Researcher: The target is the PTS transporter subunit EIIB from Pseudostreptobacillus hongkongensis: MAMFMSDEARALLIYEGIGKKENVDSLENCSTRIRVGVNNLDIINRNLLLEAGAKDIVIVGEDGVQIVMGNKTVPVMEELKKIMK

The starting antibody Fv has its heavy (HC) and light (LC) chains each numbered sequentially: VH: DVQLQESGPSLVKPSQTLSLTCSVTGDSITSKKRSWIRKFPGNRLEYMGYVSLGGDAYYNPSLKSRISITRDTSKNQYYLDLNSVTTEDTATYYCANYRGEYWGQGTLVTVSA VL: DIVLTQSPATLSVTPGNSVSLSCRASQSVGTKLHWYQQKSHESPRLLIKAASTRMSGIPSRFSGSGSGTDFTLSINSVETEDFGMYFCQQSRVQPPTFGGGTKLEIK

A model of the two together, with the target as the first chain:
């Protein structure tokens, strides 16, 4: 238990790591991954995503990022949607 | 199964406002930028604008003074209003997500006196 | 606005033969160039995104190439269901713009 990090804190790190709302064209999830359509891949900050608890970060084509979050996916996504409002 | 469907009048008189609805099923309208595109007679496509995940809108500068794109997240619908139409606005209107993965079937709107 | 010039305007082909469709941008769009197919009375269908990434469910006979200003959609061994309009679209510079289209028709 290296850290107690709230789902809100994880979502804030992800929000910054994907380049904030200006860089996001789509935001979806499955049970284990947050799936982000991005405008610019070059500004993705992998270190912030890893700090948020990402188990893996998968680049899809030229405009997609999948953040593998496992069982944290749904609660973190709920917080991320609030930030994206 | 994601589906988009346009609805609205097929005939609008010059100087009036063209108003269309896009109904989305199988996906939340807030998960993607939501676009309107139109196709003129002669196969010319024009990107009209979008509403962002957070609800802000972007408009093609060629339409900026006449266009409004809004949404109602409780109905999972988004809307196009195009003011002061002329016969040059006759086109097939499509709703689509910004990345182009899903399109409605399109609706022909004729502007005629 | 970025102008996309598609050529040829019409391309007649016998099924089984291969074709290439051209899209040229008035300034660089990097790889943010996308290809759509539109058949009569249908909505546009995204075939290739980001110059070369084939969308799920699109037959492998479709491929895209290019970057910057010159782009090509290739259709290997054209089938009868491939006839229709093809449009390129750029998303690098707002507003997104479309090419004038290439009509692919049976010879």

Modeller: All structures and effects on binding here are computed, not measured.

Researcher: Is the HC S31N variant a stronger binder than the starting design?

Modeller: No, it is predicted to be equivalent. Asparagine keeps serine's backbone hydrogen bond with target Leu27 and adds contact with target Glu28, to no evident benefit. Serine stays.

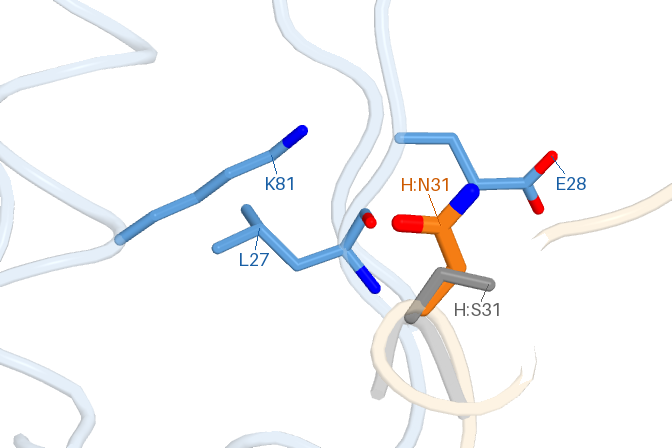
HC S31N near target Leu27, Glu28 and Lys81, with the old side chain gray, the new one orange and target residues blue. These views use one predicted model apiece and draw its polar contacts as dashes; the discussion ignores those that don't recur across predictions.

Researcher: What happens to binding with HC K33R + HC L53T + HC R99W + LC K49Y?

Modeller: It is predicted to fall steeply. The old side chains form salt bridges with target Asp25 and Asp63 and touch target Ser26, Leu27 and Met84. The variant cannot be placed reliably on the target. Losing three positive charges is a plausible cause, but no single mutation can be blamed.

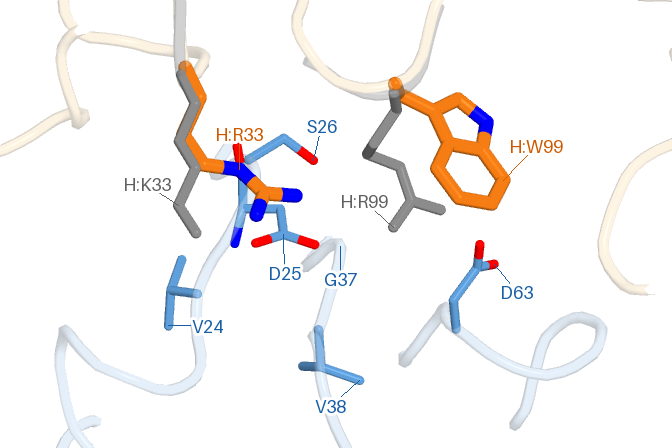
HC K33R + HC R99W overlaid on the earlier design's pose, near target Asp25 and Asp63.

Researcher: Would one anticipate HC R99G alone to bind less well than the starting design?

Modeller: Yes, far weaker binding is expected. HC Arg99, in CDR-H3, pairs with both target Asp25 and Asp63 and hydrogen-bonds to the latter's backbone. Glycine has no side chain to do this, and the binding pose becomes uncertain.

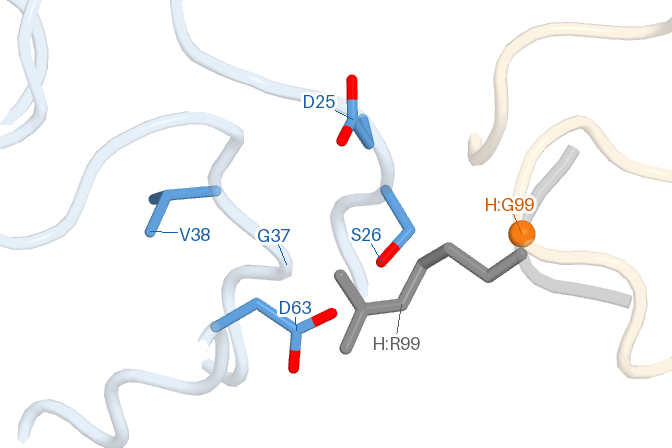
HC R99G near target Asp25 and Asp63.

Researcher: Is LC T31I a stronger binder?

Modeller: No, it is modelled as about equal. A hydrogen bond from CDR-L1 to target Glu62 gives way to packing, and HC Arg99 gains contact with target Gly37. The starting design remains the current lead.

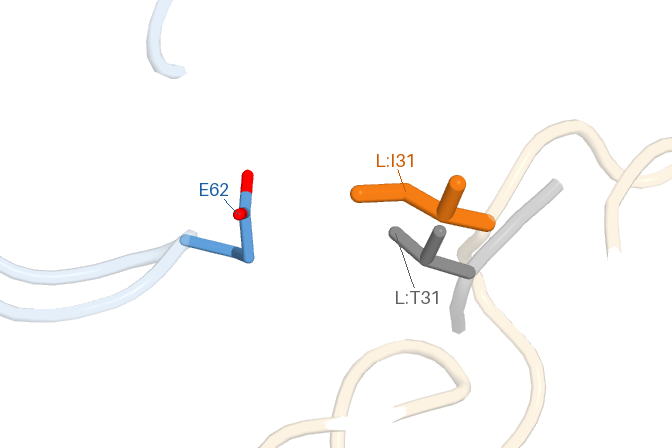
LC T31I beside target Glu62.

Researcher: What happens with HC S31N + HC L53I + LC A50S + LC V93N?

Modeller: Predicted binding goes up, making this the current lead. HC Asn31 touches target Glu28 and, along with HC Thr30, now hydrogen-bonds to target Lys81. HC Ile53, in CDR-H2, trades target Leu27 for Val24 while keeping Ser26 and Met84. LC Ser50 rests against target Glu62 as alanine does, and LC position 93 has no lasting contact either way. This trial cannot apportion the credit.

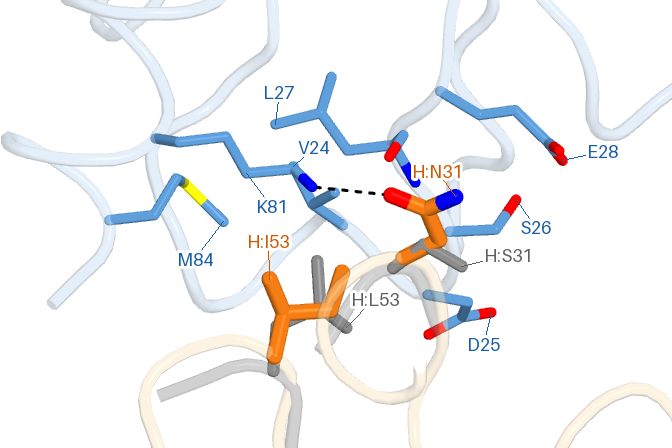
HC L53I + HC S31N near target Val24, Glu28, Lys81 and Met84.

Researcher: Would one anticipate LC K32A to bind less well than the current lead?

Modeller: Yes, weaker binding is expected. The CDR-L1 lysine donates a hydrogen bond to the backbone of target Asn39, whereas the short alanine makes no stable contact.

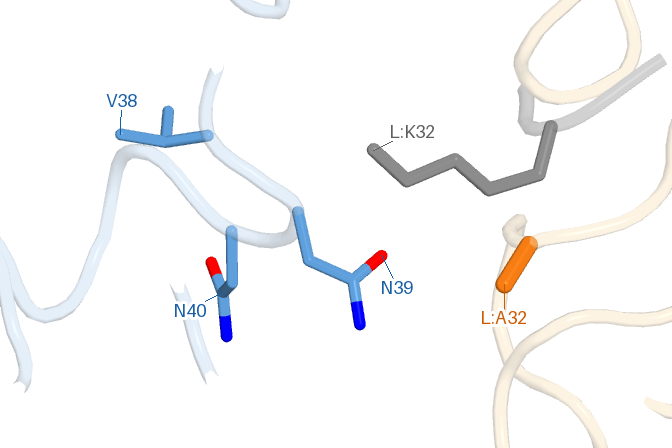
LC K32A near target Val38, Asn39 and Asn40.

Researcher: Is LC Q94L a stronger binder?

Modeller: Yes, it is predicted to be stronger and is carried forward. Neither residue at this CDR-L3 position touches the target consistently. A salt bridge appears elsewhere, between HC Asp56 and target Lys21, but local contacts do not explain the gain.

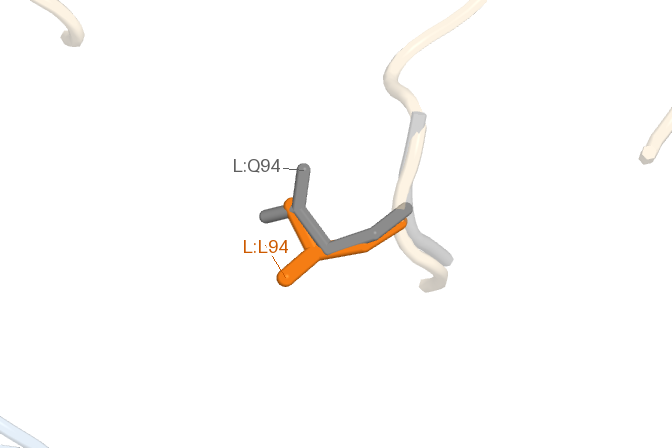
LC Q94L, with no target residue close enough to draw.

Researcher: What happens to binding with HC K32R?

Modeller: It is computed to rise, giving a new current lead. Both CDR-H1 side chains lie against target Ser26 and form a salt bridge with target Glu28. Arginine's broad guanidinium group may meet the carboxylate better, though the unchanged contacts leave that open.

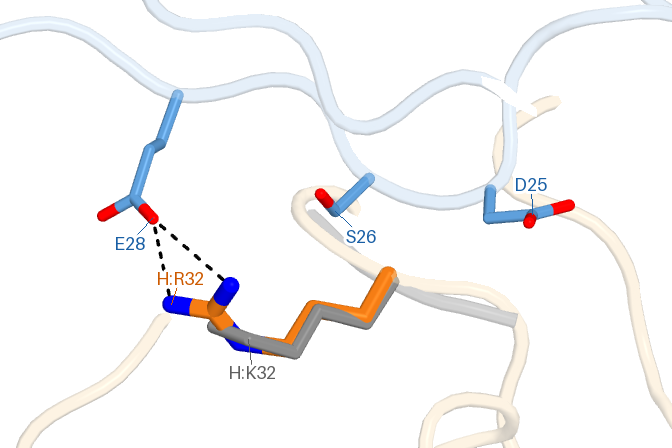
HC K32R near target Ser26 and Glu28.

Researcher: Would one anticipate weaker binding from LC K32L?

Modeller: Yes, much weaker binding is predicted. Leucine only grazes target Asn39, and LC Thr31 loses its hydrogen bond to target Glu62. Like alanine, leucine has no side-chain donor, which suggests that lysine's amino group matters here.

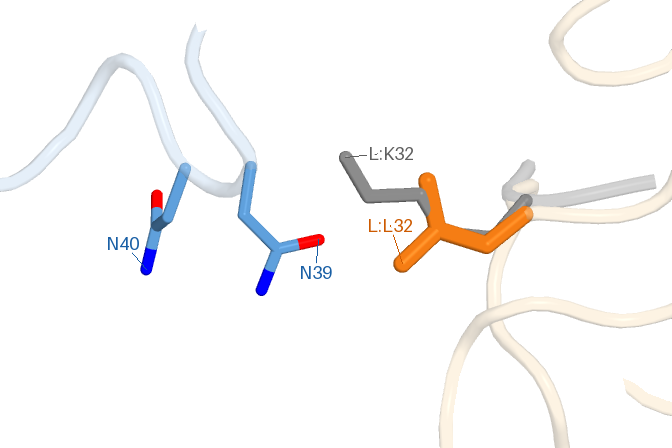
LC K32L near target Asn39 and Asn40.

Researcher: Is the reversion HC N31S a stronger binder than the current lead?

Modeller: No, it is modelled as far weaker. Serine keeps the backbone bond with target Leu27 but loses the packing on target Leu27 and Glu28 and the hydrogen bond to target Lys81. HC Thr30 loses a bond to that lysine too. Asparagine seems to help only where it engages target Lys81, which it does not in the first trial.

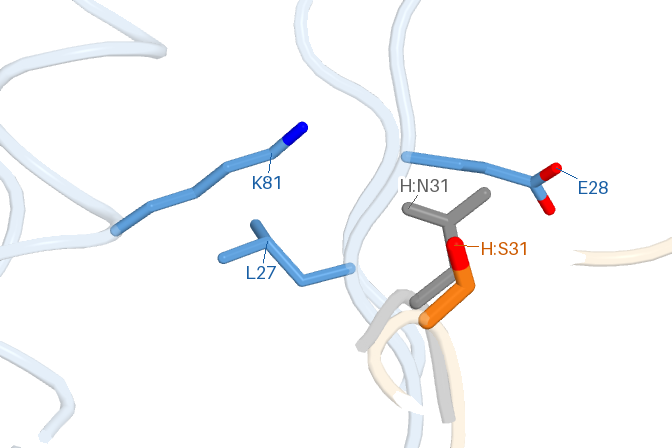
HC N31S near target Leu27, Glu28 and Lys81.

Researcher: What happens with LC K49D?

Modeller: Predicted binding drops sharply. This framework lysine forms a salt bridge with target Asp63, and aspartate puts a like charge there instead, probably repelling it. HC Arg99 also loses its hydrogen bond to that residue's backbone and its contact with target Gly37.

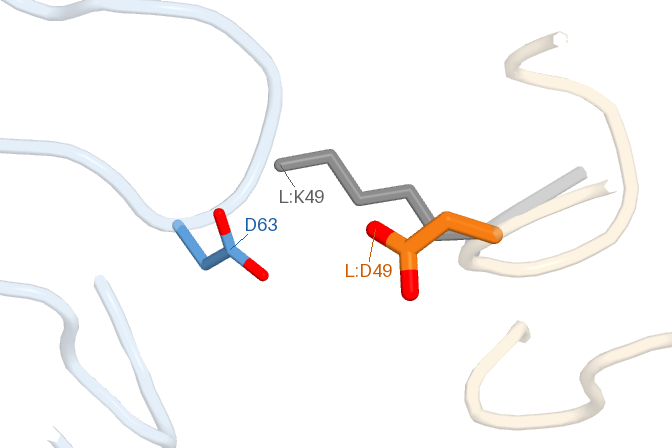
LC K49D beside target Asp63.

Researcher: Would one anticipate LC T31I to weaken binding in the current lead?

Modeller: No, comparable binding is expected. Packing again replaces the hydrogen bond to target Glu62, while LC Thr53 gains a bond to that glutamate, perhaps compensating. The mutation is not kept.

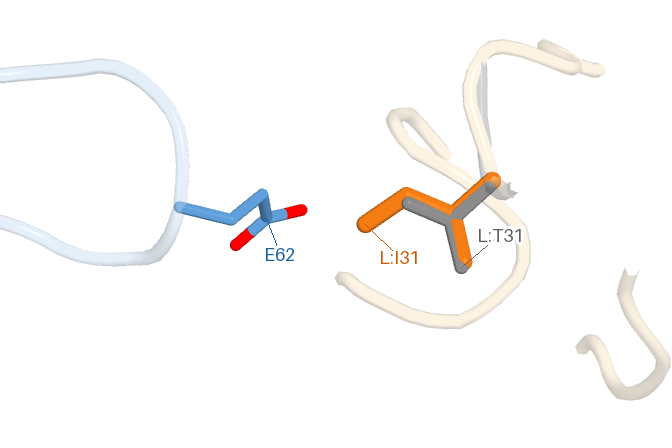
LC T31I next to target Glu62.

Researcher: Is HC N31D a stronger binder?

Modeller: No, it is predicted to be much weaker. Aspartate turns the hydrogen bond with target Lys81 into a salt bridge, but also brings negative charge close to target Glu28. With HC Asp27 already near that glutamate, repulsion plausibly outweighs the new pairing.

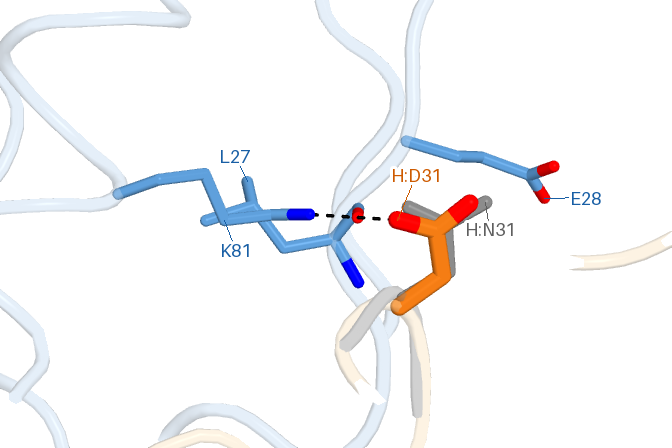
HC N31D near target Glu28 and Lys81.

Researcher: What happens to binding with HC R32I?

Modeller: It is expected to fall a long way. Isoleucine still touches target Ser26 but cannot form the salt bridge with target Glu28. HC Thr30 and HC Asn31 each lose a hydrogen bond to target Lys81, so the charge pair may help position the whole loop.

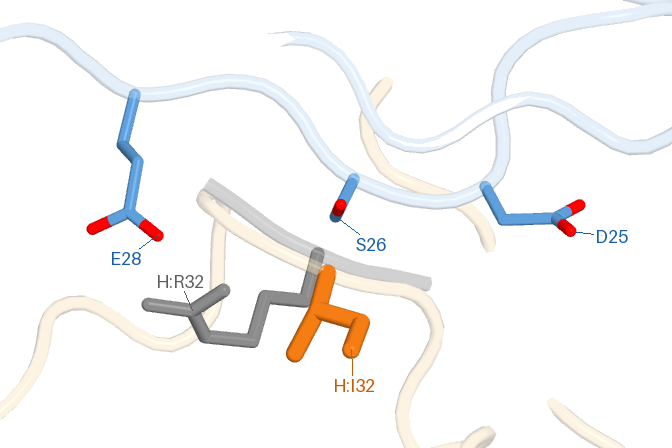
HC R32I near target Ser26 and Glu28.

Researcher: Would one anticipate the reversion HC I53L to bind less well?

Modeller: Yes, weaker binding is predicted. Isoleucine contacts target Val24, Ser26, Lys81 and Met84, whereas leucine gives up Val24 and Lys81 for Leu27. The two are the same size, so the branching of isoleucine probably fits this patch better.

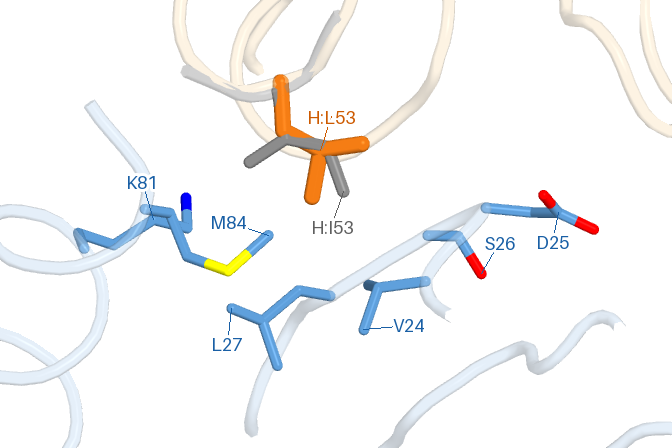
HC I53L near target Val24, Leu27, Lys81 and Met84.

Researcher: Is HC T30Y + HC N31M + HC I53V + HC G54S a stronger binder?

Modeller: No, it is computed to be far weaker. HC Tyr30 lies against target Lys85, and HC Met31 against target Leu27, Glu28, Met77 and Lys81, but neither keeps the hydrogen bonds to Lys81. HC Val53 retains only target Met84. HC Ser54 meets target Lys21, where glycine just brushes target Met84 and Lys85. Lost hydrogen bonds and reduced packing at HC position 53 may both contribute, but their effects cannot be separated.

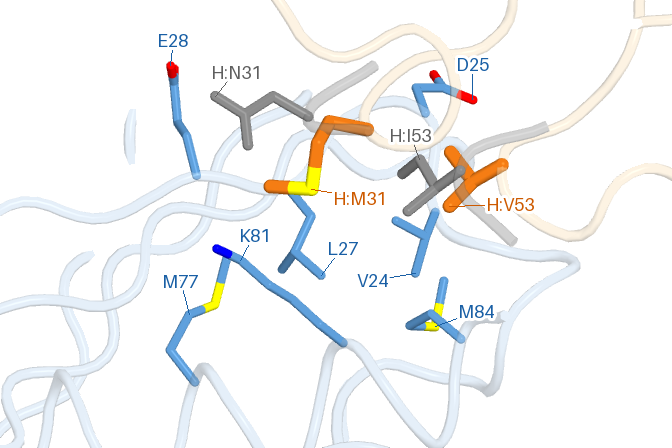
HC N31M + HC I53V near target Leu27, Met77, Lys81 and Met84.

Researcher: What happens with HC R99M?

Modeller: Predicted binding goes down. Methionine stays against target Asp25 but loses both salt bridges, the backbone bond to target Asp63 and contact with target Gly37. A long side chain apparently cannot stand in for arginine's charge and hydrogen bonding.

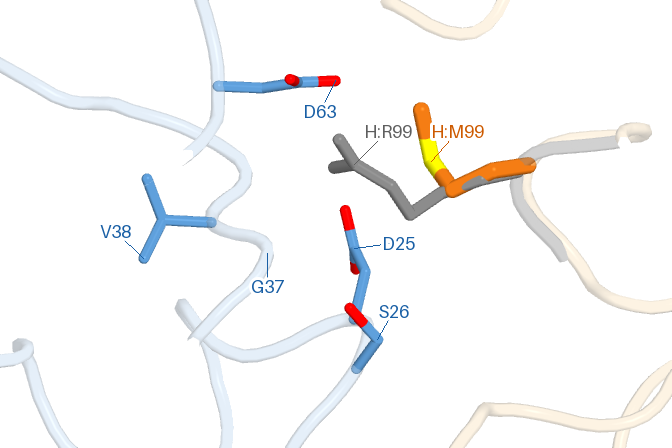
HC R99M near target Asp25, Gly37 and Asp63.

Researcher: Which design is best overall?

Modeller: The one carrying HC S31N + HC K32R + HC L53I + LC A50S + LC V93N + LC Q94L. It is predicted to bind far better than the start, with a confidently modelled interface. Its sequence is: VH: DVQLQESGPSLVKPSQTLSLTCSVTGDSITNRKRSWIRKFPGNRLEYMGYVSIGGDAYYNPSLKSRISITRDTSKNQYYLDLNSVTTEDTATYYCANYRGEYWGQGTLVTVSA VL: DIVLTQSPATLSVTPGNSVSLSCRASQSVGTKLHWYQQKSHESPRLLIKSASTRMSGIPSRFSGSGSGTDFTLSINSVETEDFGMYFCQQSRNLPPTFGGGTKLEIK

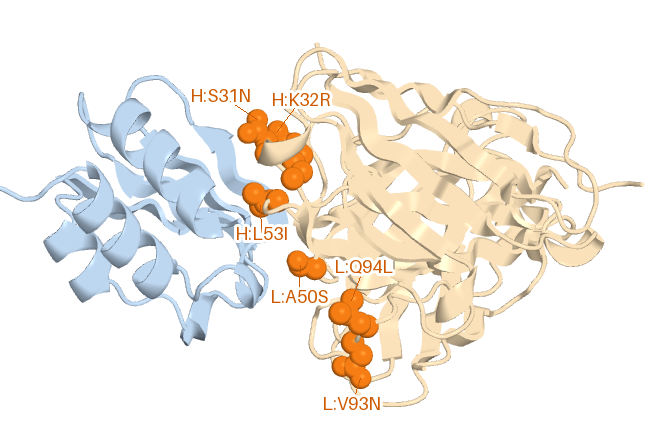
The whole final complex, with the target pale blue, the binder pale orange and side chains that differ from the start as orange spheres.

Researcher: What does this target want from a binder?

Modeller: The predictions favor positive side chains facing the acidic residues of its strands: HC Arg99 at target Asp25 and Asp63, LC Lys49 at target Asp63, and HC Arg32, in preference to lysine, at target Glu28. HC Lys33 also pairs with target Asp25, though no trial tests it alone.

They also favor a neutral hydrogen-bonding residue, HC Asn31, where it can engage target Lys81, the branched hydrophobic HC Ile53 against target Val24 and Met84, and a long donor, LC Lys32, for the backbone of target Asn39. LC position 31 accepts threonine or isoleucine, and LC Leu94 helps for reasons that remain unclear.

The predictions argue against adding acidic residues beside target Glu28 or Asp63, and against replacing the salt-bridging residues or LC Lys32 with nonpolar ones, even where some packing survives.